# Nanobody replacements at an aromatic and polar site on a Microvirga protein

A binder at this site has to cover exposed aromatic side chains while accommodating the charged and polar groups around them. Burying the rings is generally favorable, but burying a charge without a partner is costly. The target is an RNA polymerase alpha subunit C-terminal domain-containing protein from Microvirga, and the binder is a nanobody (VHH).

Target sequence: MPNHYQERWEGPIGGLRLPFAAWKCLQDEGIKTIDQLKAKADRLEKFVGIGPRLAHIIRQELARMEAAERQTSDEA

Starting nanobody: QVQLQESGGGLVQPGGSLRLSCAASGDISSIDYVGWYRQSPGKQRELVATILSGGDTLHVYSVKGRFTISRENAKNAWYLQMNSLKPEDTGVYYCHARFRSGRESWGQGTQVTVSS

All structures and effects described here come from computation, and none from experiment. Residues are numbered sequentially along each chain, without an antibody numbering scheme. Every replacement is in the nanobody, and each variant is built on and compared with the best design so far.

The target presents Phe20, Trp23, Lys24, Gln27 and Asp28 on a helical surface, beside loop residues that include Glu7 to Pro12 and Arg17. The starting nanobody meets this site mainly with CDR2 and nearby framework. Its Asp32 forms a salt bridge with target Lys24, and its His59 makes a backbone-to-backbone hydrogen bond with target Glu10.

## p.Tyr33Lys and p.Leu52Tyr

Together, p.Tyr33Lys and p.Leu52Tyr are predicted to impair binding severely. Tyr33 in CDR1 originally rests against target Met1 and Phe20, and Leu52 in CDR2 against Phe20, Lys24 and Gln27. The variant cannot be placed reliably on the target. A charge beside Phe20 or extra bulk at position 52 could be responsible, and the pair is not carried forward.

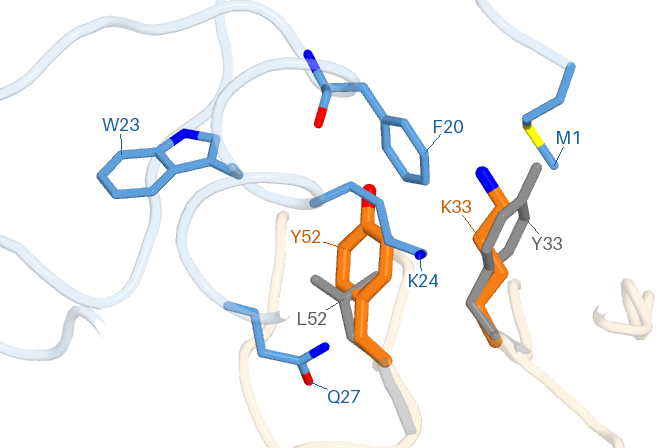
Close-up of p.Tyr33Lys and p.Leu52Tyr laid onto the earlier design's pose, with old side chains in gray, new ones in orange and target Met1, Phe20, Trp23, Lys24 and Gln27 in blue. Here and below, any dashes link polar atoms that lie close in one sampled model; only those that persist from model to model count as bonds in the text.

## p.Thr50Lys

The replacement p.Thr50Lys is predicted to be very harmful. Thr50 in CDR2 lies against target Phe20, whereas the lysine variant has no dependable binding orientation. A long, charged side chain probably fits poorly against this ring, and threonine stays.

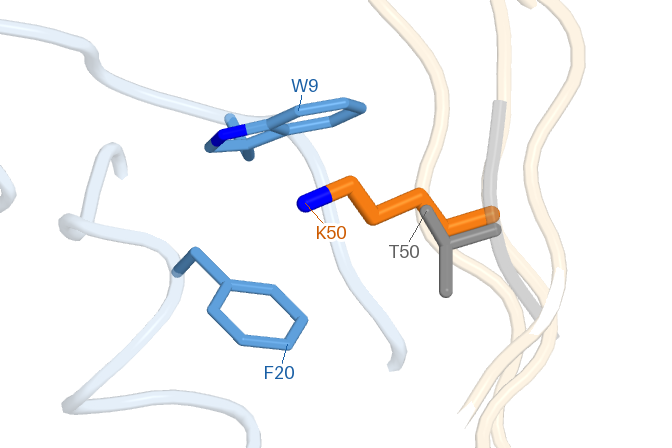
Position 50 with p.Thr50Lys, near target Trp9 and Phe20.

## p.Ser53Ile

In CDR2, p.Ser53Ile is predicted to be harmless but brings no gain. Serine and isoleucine both only graze target Gln27, so the added hydrocarbon apparently finds little to cover. Elsewhere, nanobody Val60 and Tyr61 reach target Glu7 and Arg17, respectively, and Tyr33 loses target Met1. The replacement is not kept.

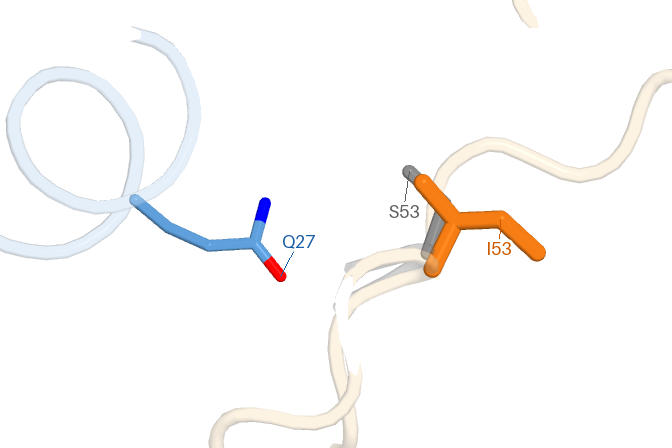
The p.Ser53Ile replacement beside target Gln27.

## p.Gly55Ala

Predicted binding is essentially unchanged by p.Gly55Ala. This CDR2 position hydrogen-bonds to target Gln27 through its backbone, which alanine does as well as glycine. The peripheral shifts seen with p.Ser53Ile recur, and the starting sequence remains the best design so far.

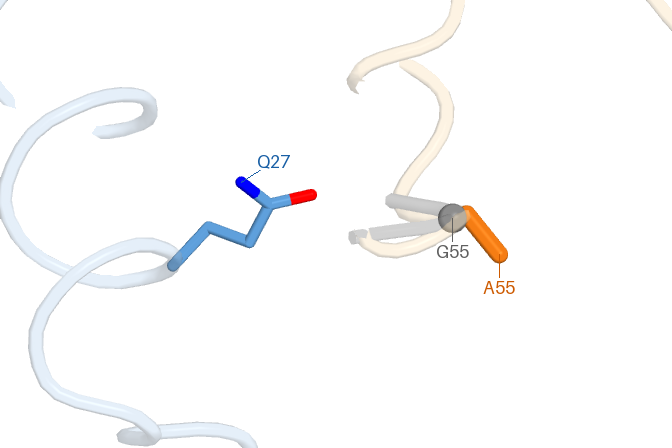
Target Gln27 and the p.Gly55Ala replacement.

## p.Tyr33Leu and p.Glu104Leu

Combining p.Tyr33Leu with p.Glu104Leu is predicted to impair binding greatly. Tyr33 originally touches target Met1 and Phe20, while Glu104 in CDR3 has no persistent partner. No credible complex emerges for the variant, which is discarded. Loss of the tyrosine ring is a plausible cause, although the two effects cannot be separated.

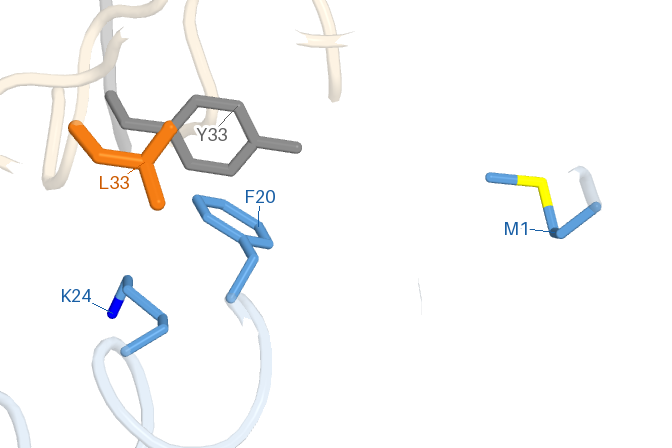
The p.Tyr33Leu replacement with target Met1, Phe20 and Lys24.

## p.Glu104Asn

The replacement p.Glu104Asn is predicted to be neutral. Neither side chain engages the target consistently, and removing the negative charge makes no evident difference. Glutamate is retained.

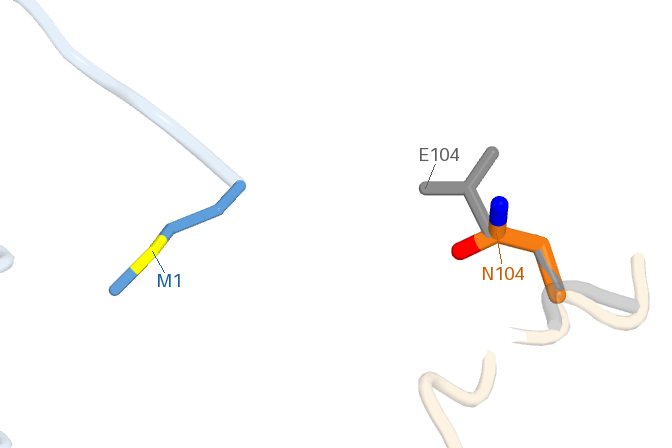
Position 104 with p.Glu104Asn, shown with target Met1.

## p.Thr50Lys and p.Leu52Phe

Paired, p.Thr50Lys and p.Leu52Phe are predicted to be highly harmful and are not kept. Both original residues help cover target Phe20, and the variant's position on the target is uncertain. Since Lys50 alone has a similar effect, the result says little about phenylalanine at position 52.

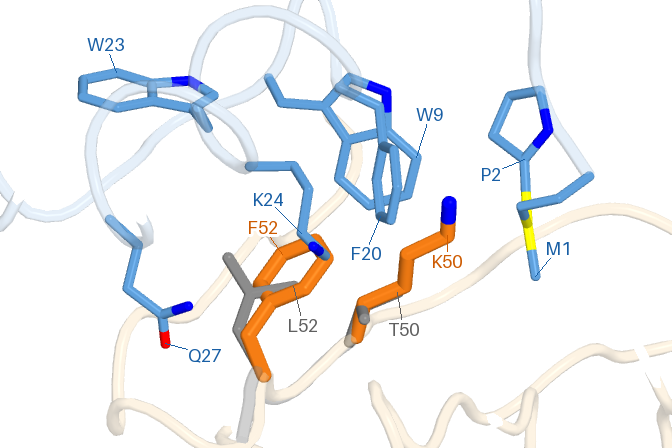
Both p.Thr50Lys and p.Leu52Phe laid onto the earlier design's pose, near target Trp9, Phe20, Trp23, Lys24 and Gln27.

## p.Arg98Gln

In CDR3, p.Arg98Gln is predicted to leave binding about the same. Either residue only brushes target Met1, suggesting that the arginine's charge contributes little. Nanobody Tyr61 gains contact with target Arg17, but the variant is not adopted.

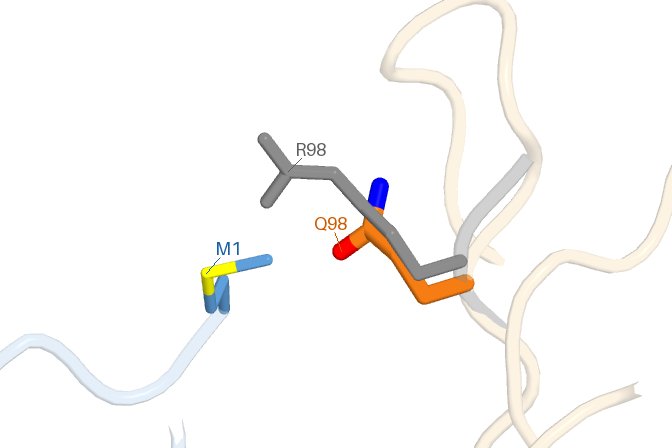
The p.Arg98Gln replacement near target Met1.

## p.Thr50Pro and p.His59Phe

The CDR2 pair p.Thr50Pro and p.His59Phe is predicted to impair binding sharply. Thr50 originally meets target Phe20 and His59 bonds to the Glu10 backbone, but the variant has no well-defined complex. Phenylalanine could in principle keep a backbone bond, whereas proline lacks an amide hydrogen and may distort the strand. Neither is tested alone, and neither is kept.

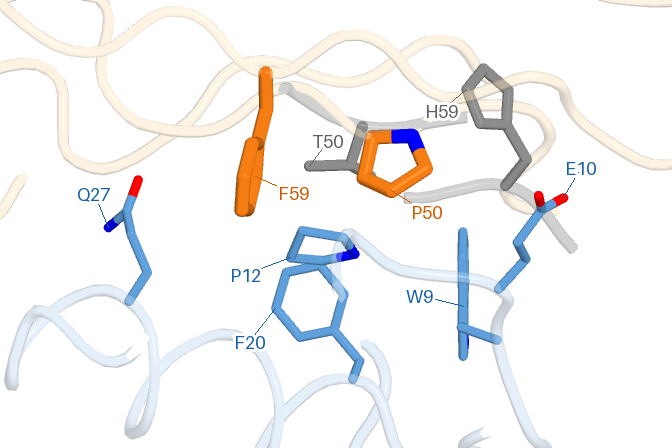
Both p.Thr50Pro and p.His59Phe laid onto the earlier design's pose, with target Trp9, Glu10, Pro12, Phe20 and Gln27.

## p.Leu52Pro and p.Leu58Pro

Introducing p.Leu52Pro and p.Leu58Pro is predicted to be severely harmful. Leu52 lies along the target helix, and Leu58 nestles among target Trp9, Phe20 and Trp23. With the prolines, no reliable placement is found, perhaps because they both remove hydrophobic surface and constrain the CDR2 backbone. The leucines stay.

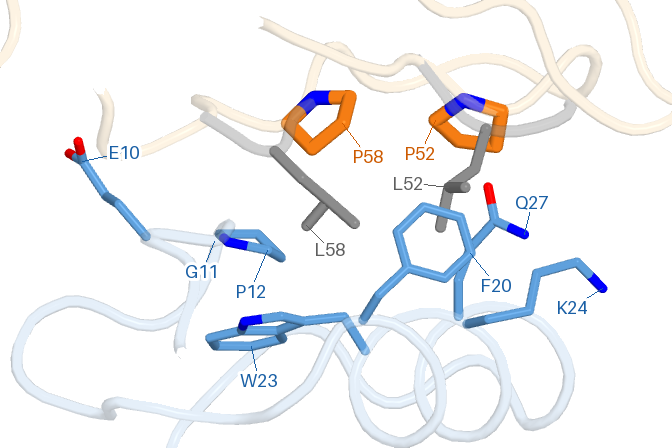
Both p.Leu52Pro and p.Leu58Pro laid onto the earlier design's pose, near target Pro12, Phe20, Trp23, Lys24 and Gln27.

## p.Glu104Met

The replacement p.Glu104Met is predicted to improve binding, and this variant becomes the best design so far. Like glutamate, methionine here has no lasting target contact, so direct interactions do not explain the gain. Elsewhere, framework Tyr61 gains a backbone-to-backbone hydrogen bond with target Arg8, and Val60 reaches target Glu7. Nanobody Glu46 also approaches the like-charged Glu7, and Tyr33 loses target Met1. Any benefit is presumably indirect.

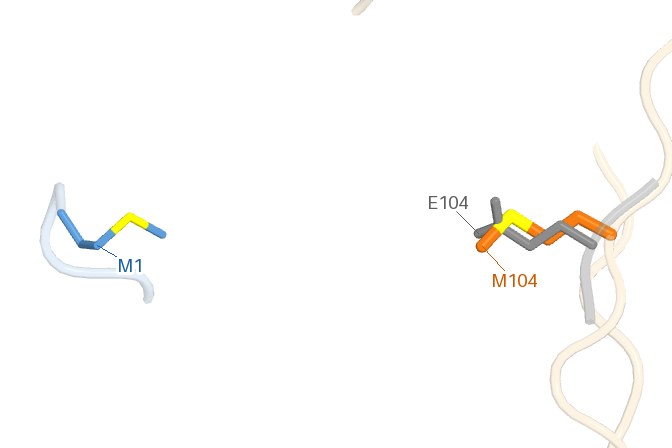
Position 104 with p.Glu104Met, shown with target Met1.

## p.Leu58Ile

Although conservative, p.Leu58Ile is predicted to impair binding strongly. Leucine contacts target Trp9, Phe20 and Trp23, yet its isomer yields no trustworthy complex. Isoleucine branches closer to the backbone, which suggests that this aromatic cluster selects for shape as well as hydrophobicity. Leu58 is retained.

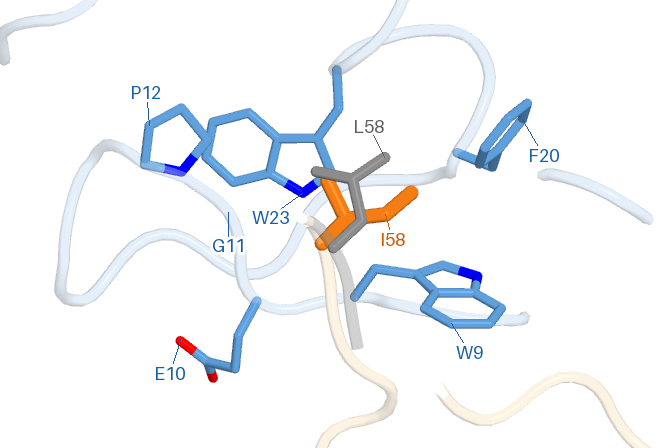
The p.Leu58Ile replacement among target Trp9, Pro12, Phe20 and Trp23.

## p.Thr50Val and p.Asp56Ser

Together, p.Thr50Val and p.Asp56Ser are predicted to be helpful, and both are carried forward. Valine exchanges threonine's hydroxyl for a methyl group and touches target Trp9 as well as Phe20, consistent with a better match to the rings.

In the preceding best design, CDR2 Asp56 contacts target Pro12 and Gln27 and forms a salt bridge with target Lys32. Ser56 instead hydrogen-bonds to Gln27. Nanobody Gly54 and Gly55 lose their backbone bonds to Gln27, while Tyr61 settles against target Arg8. Neither replacement can be credited separately.

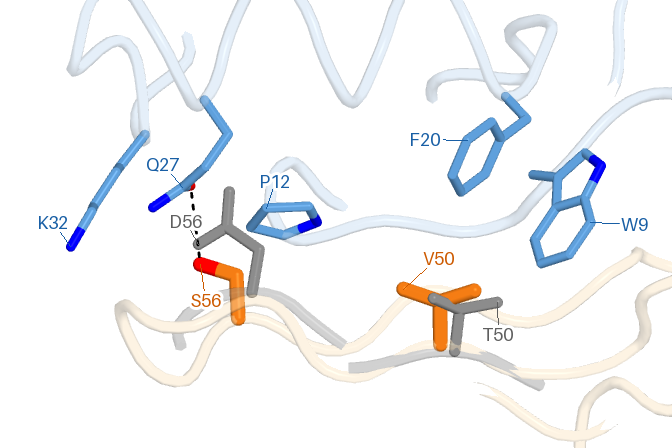
Both p.Thr50Val and p.Asp56Ser with target Trp9, Pro12, Phe20, Gln27 and Lys32.

## p.Thr57Asp and p.Met104His

The combination of p.Thr57Asp and p.Met104His is predicted to be very harmful and is dropped. CDR2 position 57 only skims target Glu10, Gly11 and Pro12 with either residue, and position 104 still has no regular partner. Nanobody Leu52 and Ser56 gain contacts, but Leu47 loses target Phe20 and Tyr61 loses its packing against target Arg8 and Trp9. Repulsion between Asp57 and target Glu10 is possible, as is loss of the methionine's benefit, but the contacts do not settle the cause.

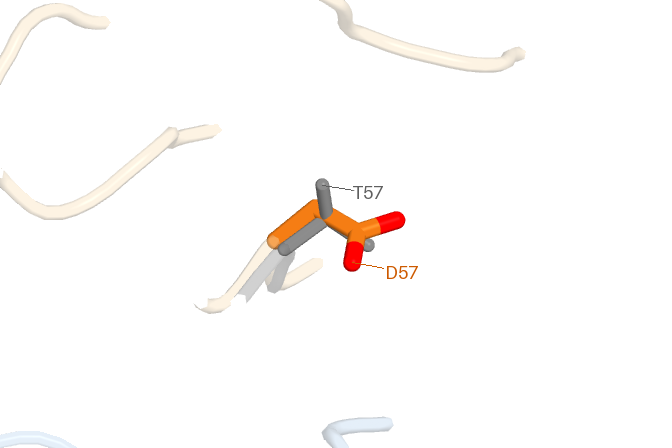
The p.Thr57Asp replacement, with no target residue close enough to be drawn.

## p.Gly54Tyr

In CDR2, p.Gly54Tyr is predicted to improve binding and gives the new best design so far. Glycine has only marginal contact with target Gln27. Tyrosine lies against that residue and hydrogen-bonds to the backbone of Gln27 and Asp28, as well as to the Asp28 side chain. A ring bearing a hydroxyl appears well suited to this polar stretch of helix, offering both surface contact and hydrogen bonding.

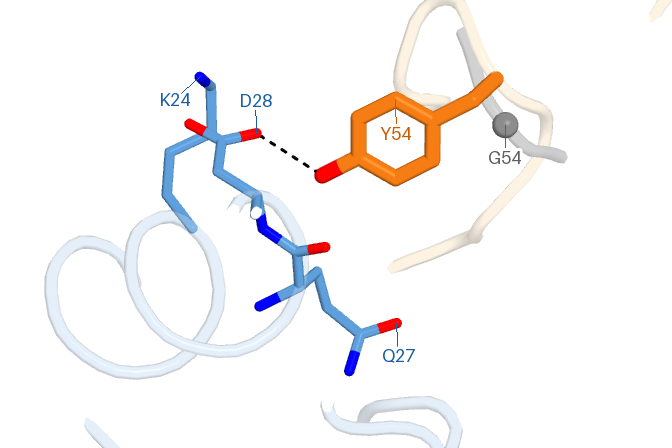
The p.Gly54Tyr replacement beside target Lys24, Gln27 and Asp28.

## p.Ser56Ala and p.Leu58Phe

Jointly, p.Ser56Ala and p.Leu58Phe are predicted to impair binding substantially. Ala56 still touches target Gln27 but lacks serine's hydrogen bond. Phe58 keeps leucine's aromatic partners and also reaches target Gly11, Pro12 and Gln27. Either the lost bond or crowding could account for the result, and the pair is set aside.

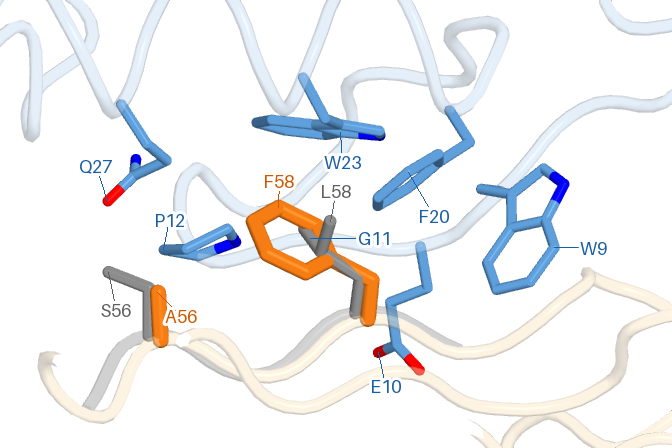
Both p.Ser56Ala and p.Leu58Phe with target Trp9, Gly11, Pro12, Phe20, Trp23 and Gln27.

## p.Leu58Phe

On its own, p.Leu58Phe is predicted to be highly harmful. The ring again extends beyond target Trp9, Phe20 and Trp23 to Gly11, Pro12 and Gln27, this time with Ser56 intact. It is therefore sufficient for a large predicted loss, and its wider contacts probably reflect crowding. Leucine stays.

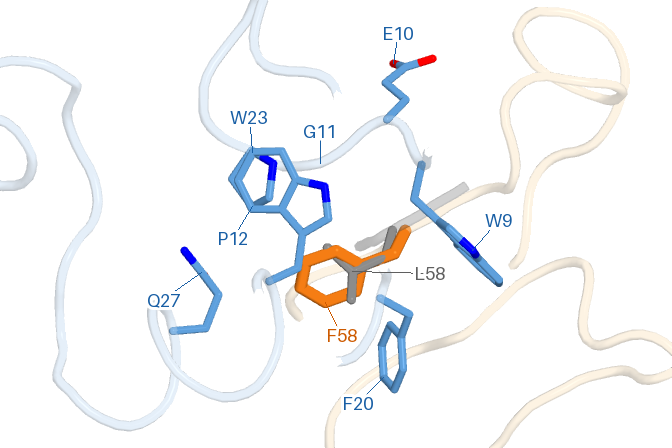
The p.Leu58Phe replacement among target Trp9, Gly11, Pro12, Phe20, Trp23 and Gln27.

## p.Val50Phe

The replacement p.Val50Phe is predicted to impair binding severely and is not kept. Valine fits against target Trp9 and Phe20, whereas the phenylalanine variant cannot be positioned with confidence. The space beside these rings seems too small for another.

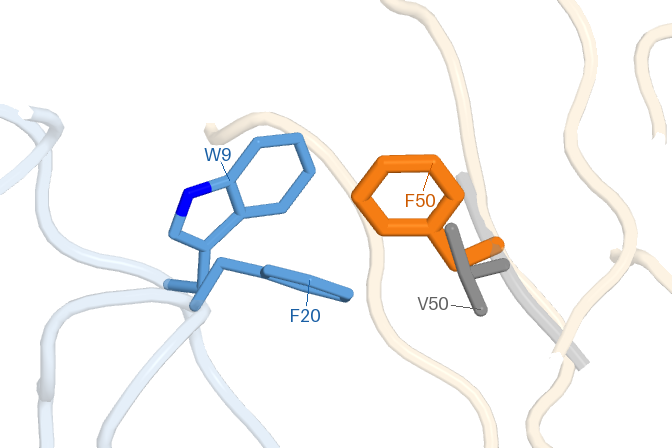
Position 50 with p.Val50Phe, next to target Trp9 and Phe20.

## p.Val50Tyr

At the same position, p.Val50Tyr is predicted to be very harmful. Valine's contacts with target Trp9 and Phe20 give way to an uncertain binding arrangement. A size limit would explain the results for lysine, phenylalanine and tyrosine alike, and valine is retained.

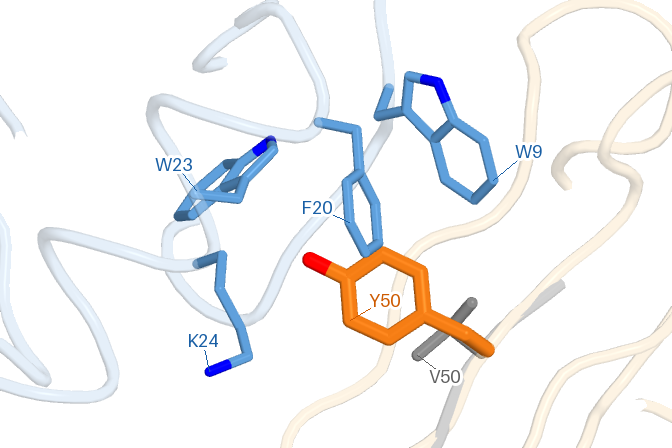
The p.Val50Tyr variant laid onto the earlier design's pose, with target Trp9, Phe20, Trp23 and Lys24.

## The final design

The best design overall carries p.Thr50Val, p.Gly54Tyr, p.Asp56Ser and p.Glu104Met. It is predicted to bind far better than the starting nanobody, and its interface is modelled with confidence.

Final nanobody: QVQLQESGGGLVQPGGSLRLSCAASGDISSIDYVGWYRQSPGKQRELVAVILSYGSTLHVYSVKGRFTISRENAKNAWYLQMNSLKPEDTGVYYCHARFRSGRMSWGQGTQVTVSS

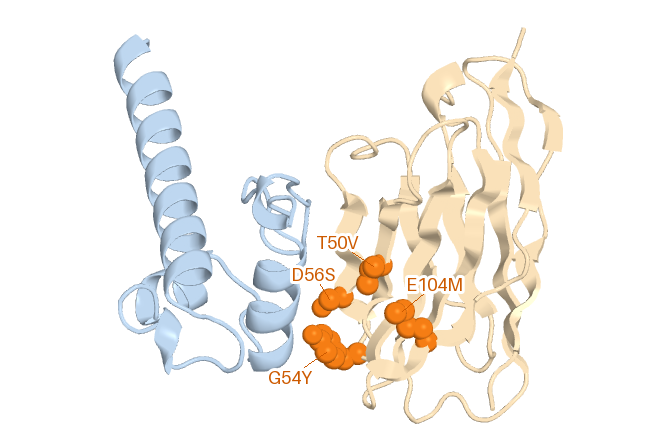
The whole final complex, with the target in pale blue, the nanobody in pale orange and side chains that differ from the start as orange spheres.

## What the target wants from a binder

The predictions favor closely fitting aliphatic side chains over target Trp9, Phe20 and Trp23. Nanobody position 50 suits a small residue such as valine, and position 58 prefers leucine to both isoleucine and phenylalanine. Leu47 and Tyr33 add cover over Phe20, and Leu52 lies against target Lys24 and Gln27. Tyr33 and Leu52 seem worth keeping, although they are only ever replaced in pairs with other residues.

Along the polar part of the helix, the favored design offers hydrogen-bonding groups: Tyr54 for target Gln27 and Asp28, and Ser56 for Gln27, with Asp32 pairing with target Lys24. The target loop is held by backbone bonds from nanobody His59 to Glu10 and from Tyr61 to Arg8, supported by framework Val60 and Lys64. Methionine is favored at position 104 for reasons the contacts leave unclear, while the single replacements at positions 53, 55 and 98 make little difference.

The predictions argue against long or aromatic side chains at position 50, altered branching or added bulk at position 58 and, less conclusively, prolines in CDR2 or an acid at position 57. At the aromatic core of this site, they favor matching shape over simply touching more of the target.